The target was the toxin ParE1/3/4 from Phyllobacterium, possibly a single domain of it: MNYRILFHPRAEQDLIDLHRYIQESAGTVRALAYLSAIKAFCMSLATFPERGTVRDDIMQGIRIIGFKRTVSVAFLVKSDTVLILGVFYGGRNIAHDTFEDRD

The starting binder was a nanobody, numbered sequentially along the chain: DVQLVESGGGLVQAGGSLRLSCAASGFTFSNSYMYWGRQAPGKGREWVSGISLAGIITAYASSVKGRFTISRDNAKNTLYLQMNNLKPEDTALYYCARDKGKYLVTDEPDFDHWGQGTQVTVSS

All structures and binding effects described here were computed, not measured.

The first mutant carried I56F, in the binder's CDR2 loop. Ile56 lay against the target's helical residues Glu12, Leu15 and Ile16, and its backbone hydrogen-bonded to target Glu12 and Lys39. With I56F, predicted binding improved. Phe56 kept these contacts and also reached target His19 and Leu35, although binder Leu53 lost its hydrogen bond to Glu12 and binder Ala54 its packing there. Wider coverage of this largely nonpolar surface may have helped in this background. The mutant became the template, the best design so far and the basis for further edits.

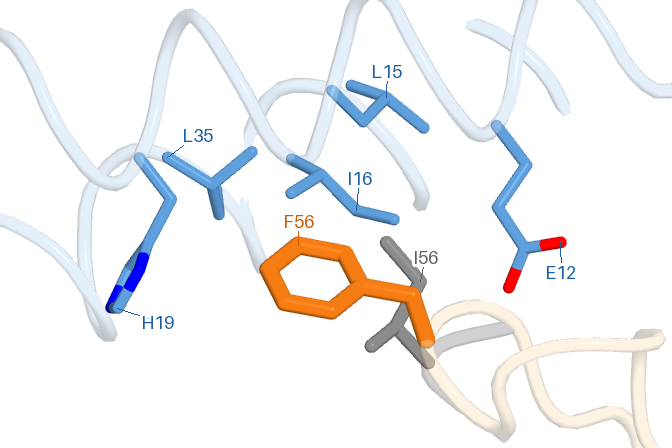
I56F beside target Glu12, Leu15, Ile16, His19 and Leu35, with the old side chain in gray, the new one in orange and target residues in blue. Only one of the repeated predictions is pictured each time, with dashes for its possible hydrogen bonds; the description keeps to bonds found in a majority of the models.

V105A shortened a CDR3 valine that only grazed the target strand at Arg4, Ile5 and Leu6. The edit amounted to a large downgrade in predicted binding. Ala105 retained faint contact with Ile5 and Leu6, a change too small to explain the result. Valine favors an extended backbone and may have helped shape the loop along the strand.

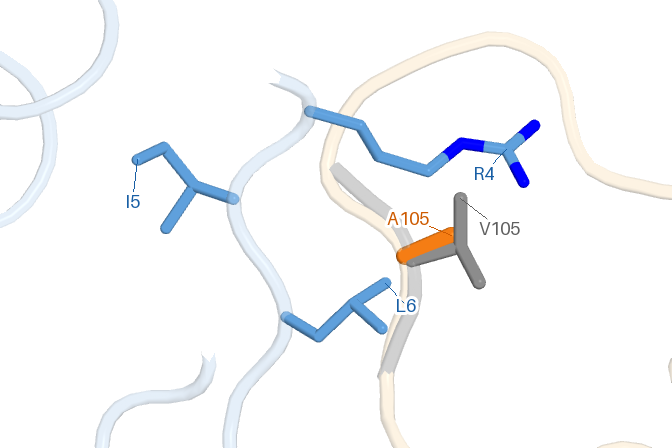
V105A beside target Arg4, Ile5 and Leu6.

G101A added a methyl group to a CDR3 glycine that had no stable contact with the target. What the edit did was reduce predicted binding. Ala101 made no lasting contact either, so the cause may have lain within the loop, where glycine permits backbone angles that alanine disfavors.

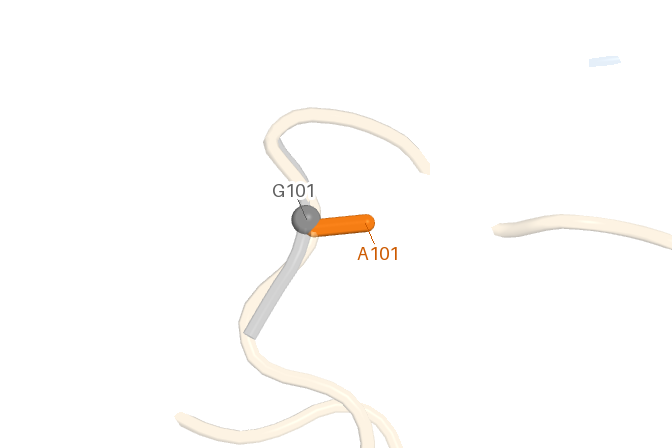
G101A, with no target residue near enough to be drawn.

D107M replaced a CDR3 aspartate that rested against target Arg4 and formed a salt bridge with it. The outcome was a loss of predicted binding. Met107 still touched Arg4 but could not pair with its charge, which suggested that a nonpolar side chain was a poorer partner for the arginine.

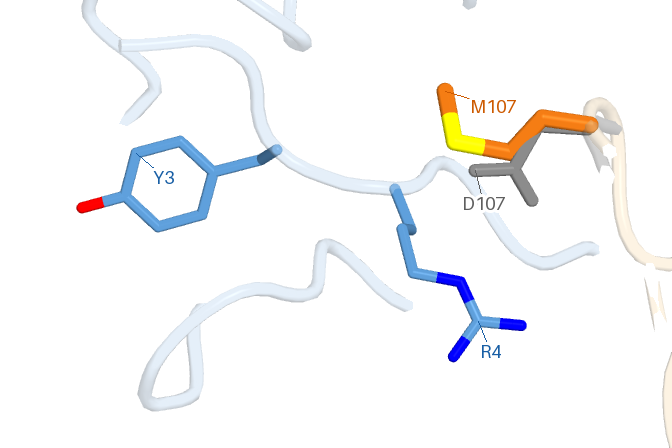
D107M beside target Tyr3 and Arg4.

F56P replaced the CDR2 ring that covered target Glu12, Leu15, Ile16, His19 and Leu35. For this mutant, the interface was predicted to bind far worse. Pro56 packed against only Glu12 and Ile16, and it kept the backbone hydrogen bond to target Lys39 but not the one to Glu12. New Glu12 contacts from binder Ser52 and Leu53 did not compensate. Proline has no amide hydrogen to donate, which probably compounded the loss of nonpolar contact.

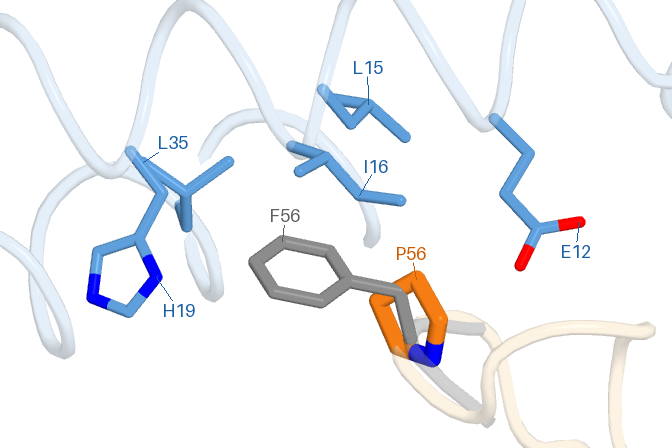
F56P beside target Glu12, Leu15, Ile16, His19 and Leu35.

A54V enlarged a CDR2 alanine whose backbone hydrogen-bonded to target Glu12. Computed affinity went sharply down. Val54 lay against target Glu12 and Ile16, but the hydrogen bond was gone. The branched side chain probably kept the loop from settling around the carboxylate, a cost that the added packing did not repay.

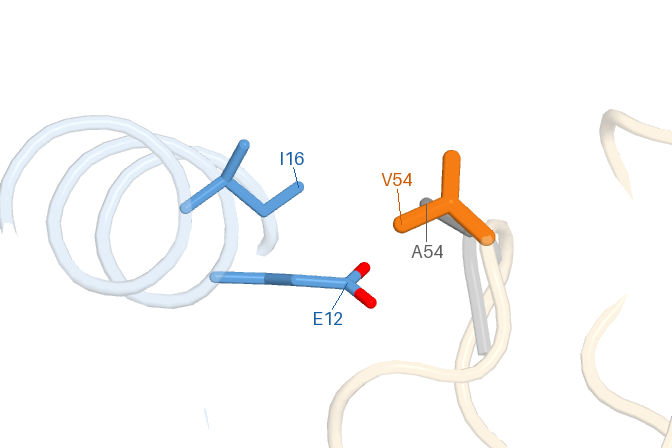
A54V beside target Glu12 and Ile16.

F56H put a smaller, more polar ring in place of the CDR2 phenylalanine that spanned target Glu12, Leu15, Ile16, His19 and Leu35. With F56H, modelled binding weakened. His56 preserved the backbone hydrogen bonds but no longer reached Leu15, His19 or Leu35. The surface appeared to prefer a hydrophobic side chain, and the intact backbone bonds may explain why histidine cost less than proline.

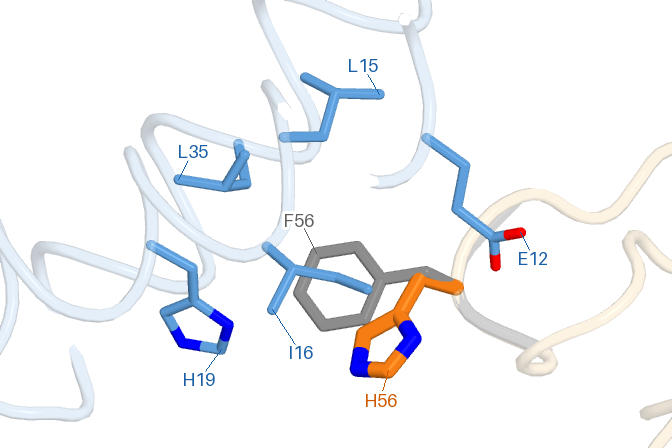
F56H beside target Glu12, Leu15, Ile16, His19 and Leu35.

E108Q removed the charge from a CDR3 glutamate that hydrogen-bonded to target Arg4 through its backbone. This was an essentially neutral edit for predicted binding, and it was not carried forward. Gln108 made the same bond, which presumably did not depend on side-chain charge. Binder Leu53 regained its hydrogen bond to target Glu12, and binder Lys102 formed a salt bridge with target Asp103, without net benefit.

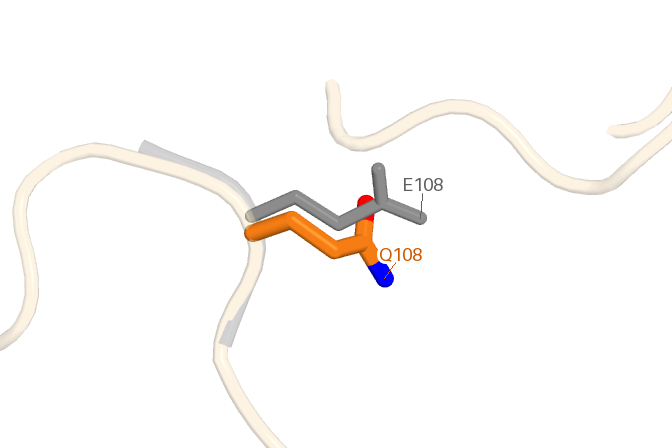
E108Q, with no target residue near enough to be drawn.

L53D placed a negative charge in CDR2, where the leucine had only brushed target Pro9 and Glu12. Its effect was to reduce predicted binding severely. The mutant could not be placed reliably on the target, so its contacts were unknown. Repulsion between the new aspartate and target Glu12 was a plausible cause.

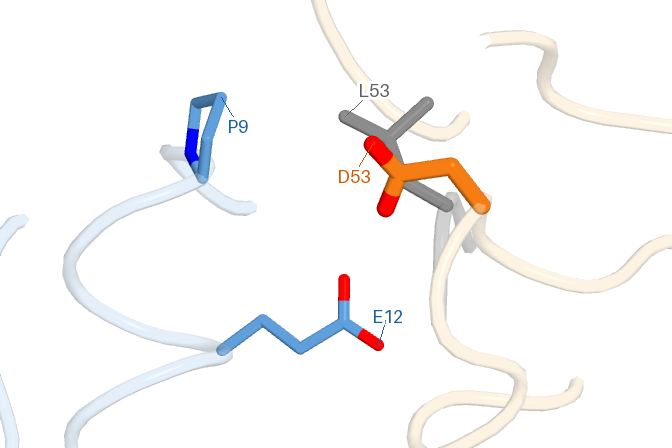
L53D beside target Pro9 and Glu12.

E108N exchanged the CDR3 glutamate, with its backbone hydrogen bond to target Arg4, for a shorter, neutral residue. The outcome was a gain in predicted binding, and the template became I56F+E108N. Asn108 scarcely touched Arg4, and binder Asp107 lost its salt bridge to that residue, so the contacts did not explain the gain. Because glutamine had made no real difference, asparagine's length or backbone preferences seemed a likelier cause than charge removal alone.

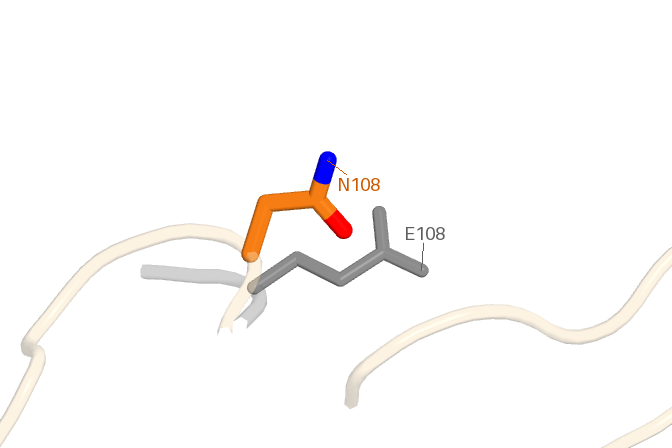
E108N, with no target residue near enough to be drawn.

V105A was then made on the new template, in which the CDR3 valine sat against target Leu6. For this mutant, the interface was predicted to bind far worse. Ala105 only skimmed target Ile5 and Leu6, and binder Leu104 lost its packing against target Phe7. Large losses on both templates suggested that valine supported this stretch of CDR3 even when its own contact was light.

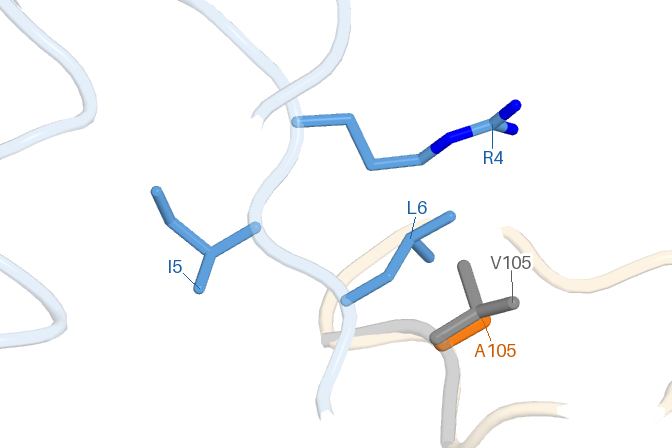
V105A beside target Arg4, Ile5 and Leu6.

L104F replaced a CDR3 leucine that lay against target Phe7 and shared a backbone-to-backbone hydrogen bond with it. Computed affinity went up, and the template became I56F+L104F+E108N. Phe104 kept both interactions and acquired no new partner. Its broader aromatic surface may have fitted the Phe7 ring better while leaving the strand pairing undisturbed.

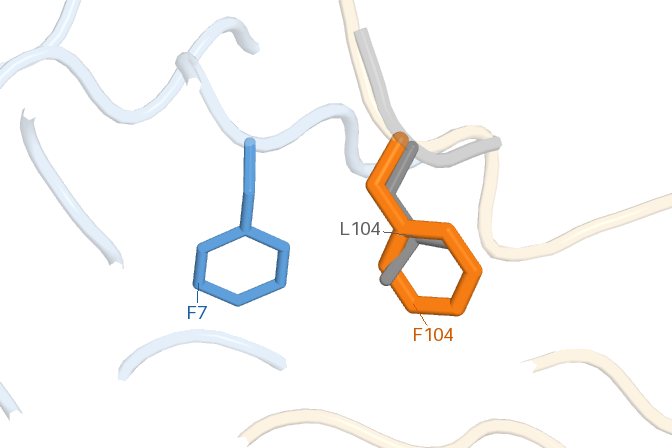
L104F beside target Phe7.

S52I put a branched, nonpolar side chain in place of the CDR2 serine that hydrogen-bonded to target Glu12. With S52I, predicted binding weakened. Ile52 touched Glu12 without bonding to it, and that glutamate also lost its hydrogen bond from binder Leu53 and its packing with binder Ile57. A contact gained between binder Val105 and target Leu6 did not offset this. A small hydroxyl side chain probably suited the carboxylate better than hydrocarbon bulk.

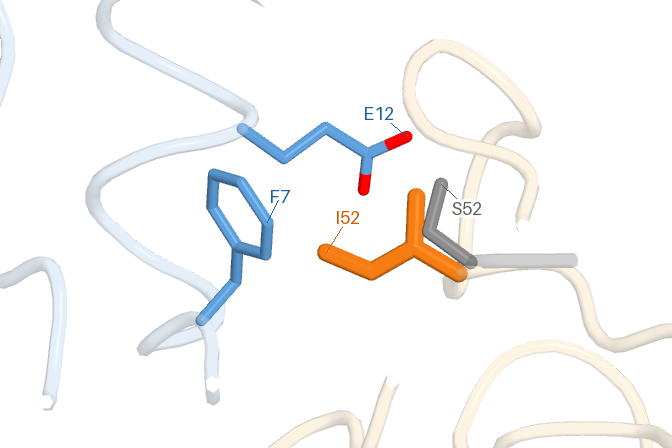
S52I beside target Phe7 and Glu12.

I57H introduced a polar ring where the CDR2 isoleucine nestled among target Phe7, Glu12 and Leu15, between strand and helix. The edit amounted to a large downgrade in predicted binding. No dependable bound arrangement emerged, so new contacts could not be assigned. Histidine may have mismatched this mostly hydrophobic site in polarity, shape or both.

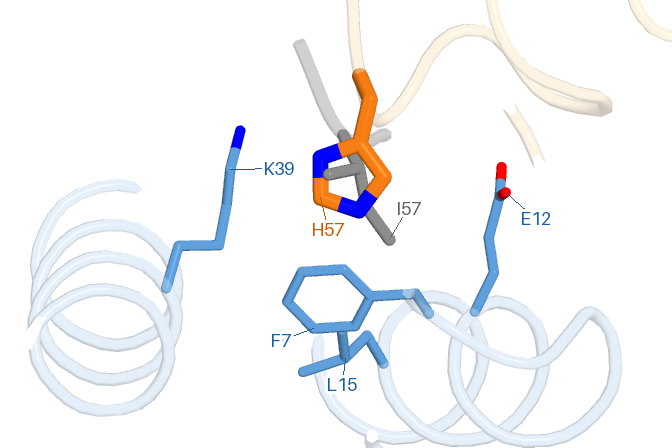
I57H beside target Phe7, Glu12, Leu15 and Lys39.

I57F replaced the same isoleucine, in contact with target Phe7, Glu12 and Leu15, with a nonpolar ring. What this edit did was greatly reduce predicted binding. Phe57 kept those partners and added target Ala11 and Lys39, and binder Ala54 gained packing against Glu12, so lost contacts were not the explanation. Taken with the histidine result, this suggested that the site accommodated a compact aliphatic side chain better than a ring.

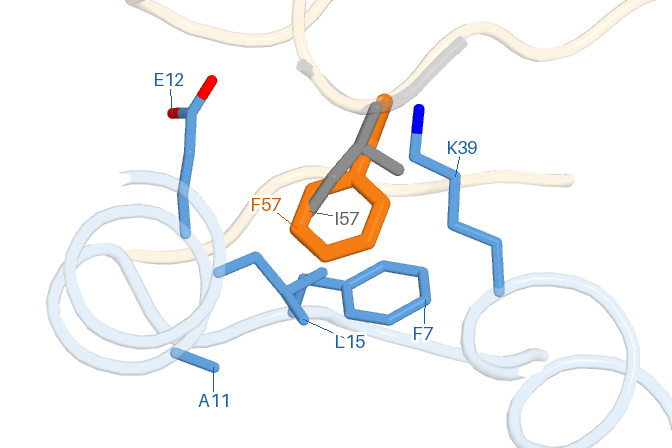
I57F beside target Phe7, Ala11, Glu12, Leu15 and Lys39.

F56I restored the original CDR2 residue in place of the phenylalanine that touched target Glu12, Leu15, Ile16, His19 and Leu35. The outcome was no real change in predicted binding, and the template kept Phe56. Ile56 retained the backbone hydrogen bonds and gave up only His19 and Leu35. Those outer contacts therefore seemed dispensable here, and the earlier advantage of phenylalanine may have depended on the rest of the sequence.

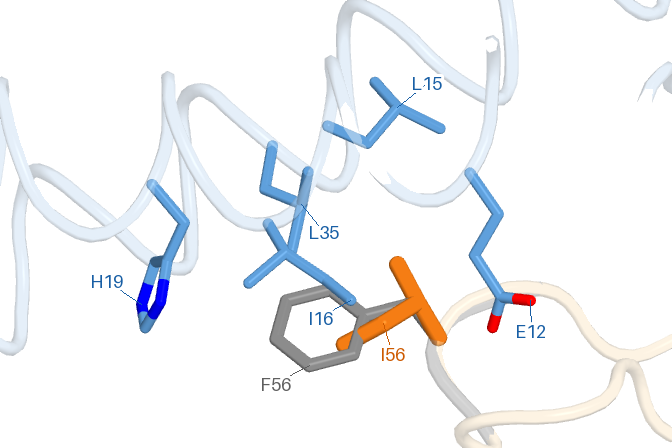
F56I beside target Glu12, Leu15, Ile16, His19 and Leu35.

The best design overall was I56F+L104F+E108N, which had a confidently modelled interface and was predicted to bind far better than the starting nanobody. Its sequence was: DVQLVESGGGLVQAGGSLRLSCAASGFTFSNSYMYWGRQAPGKGREWVSGISLAGFITAYASSVKGRFTISRDNAKNTLYLQMNNLKPEDTALYYCARDKGKYFVTDNPDFDHWGQGTQVTVSS

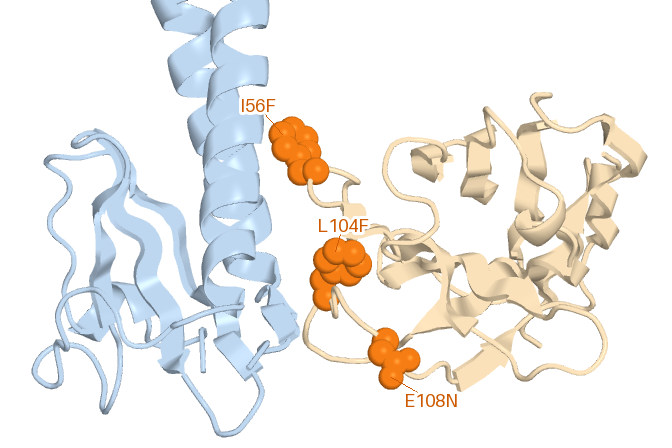
The final complex, with the target in pale blue, the binder in pale orange and the side chains changed by I56F+L104F+E108N as orange spheres.

The predictions favored a binder that held the target's helical face with CDR2 and its strand with CDR3. In CDR2, the Ser52 side chain and the backbone from Leu53 to Phe56 surrounded target Glu12 with hydrogen bonds. This arrangement did best with a small donor at position 52, leucine rather than an acid at 53 and a small residue at 54. Position 56 called for a hydrophobic side chain and a free backbone amide, with phenylalanine matching or exceeding isoleucine against target Leu15, Ile16 and their neighbors. At position 57, isoleucine was strongly preferred to either ring tried.

In CDR3, the favored design paired the backbones of Phe104 and Thr106 with target Phe7 and Ile5, respectively. Binder Tyr103 covered target Leu6, His8 and Leu83, and Thr106 also reached target Met43, although neither binder position was varied. The predictions preferred an aromatic ring at 104, valine at 105, glycine at 101, aspartate at 107 beside target Arg4 and, for unclear reasons, asparagine at 108. They argued against bulk or negative charge at binder positions 52 to 54, proline or histidine at 56, rings at 57 and a shortened side chain at 105. Added contact did not by itself improve predicted binding, particularly where it displaced a hydrogen bond to target Glu12.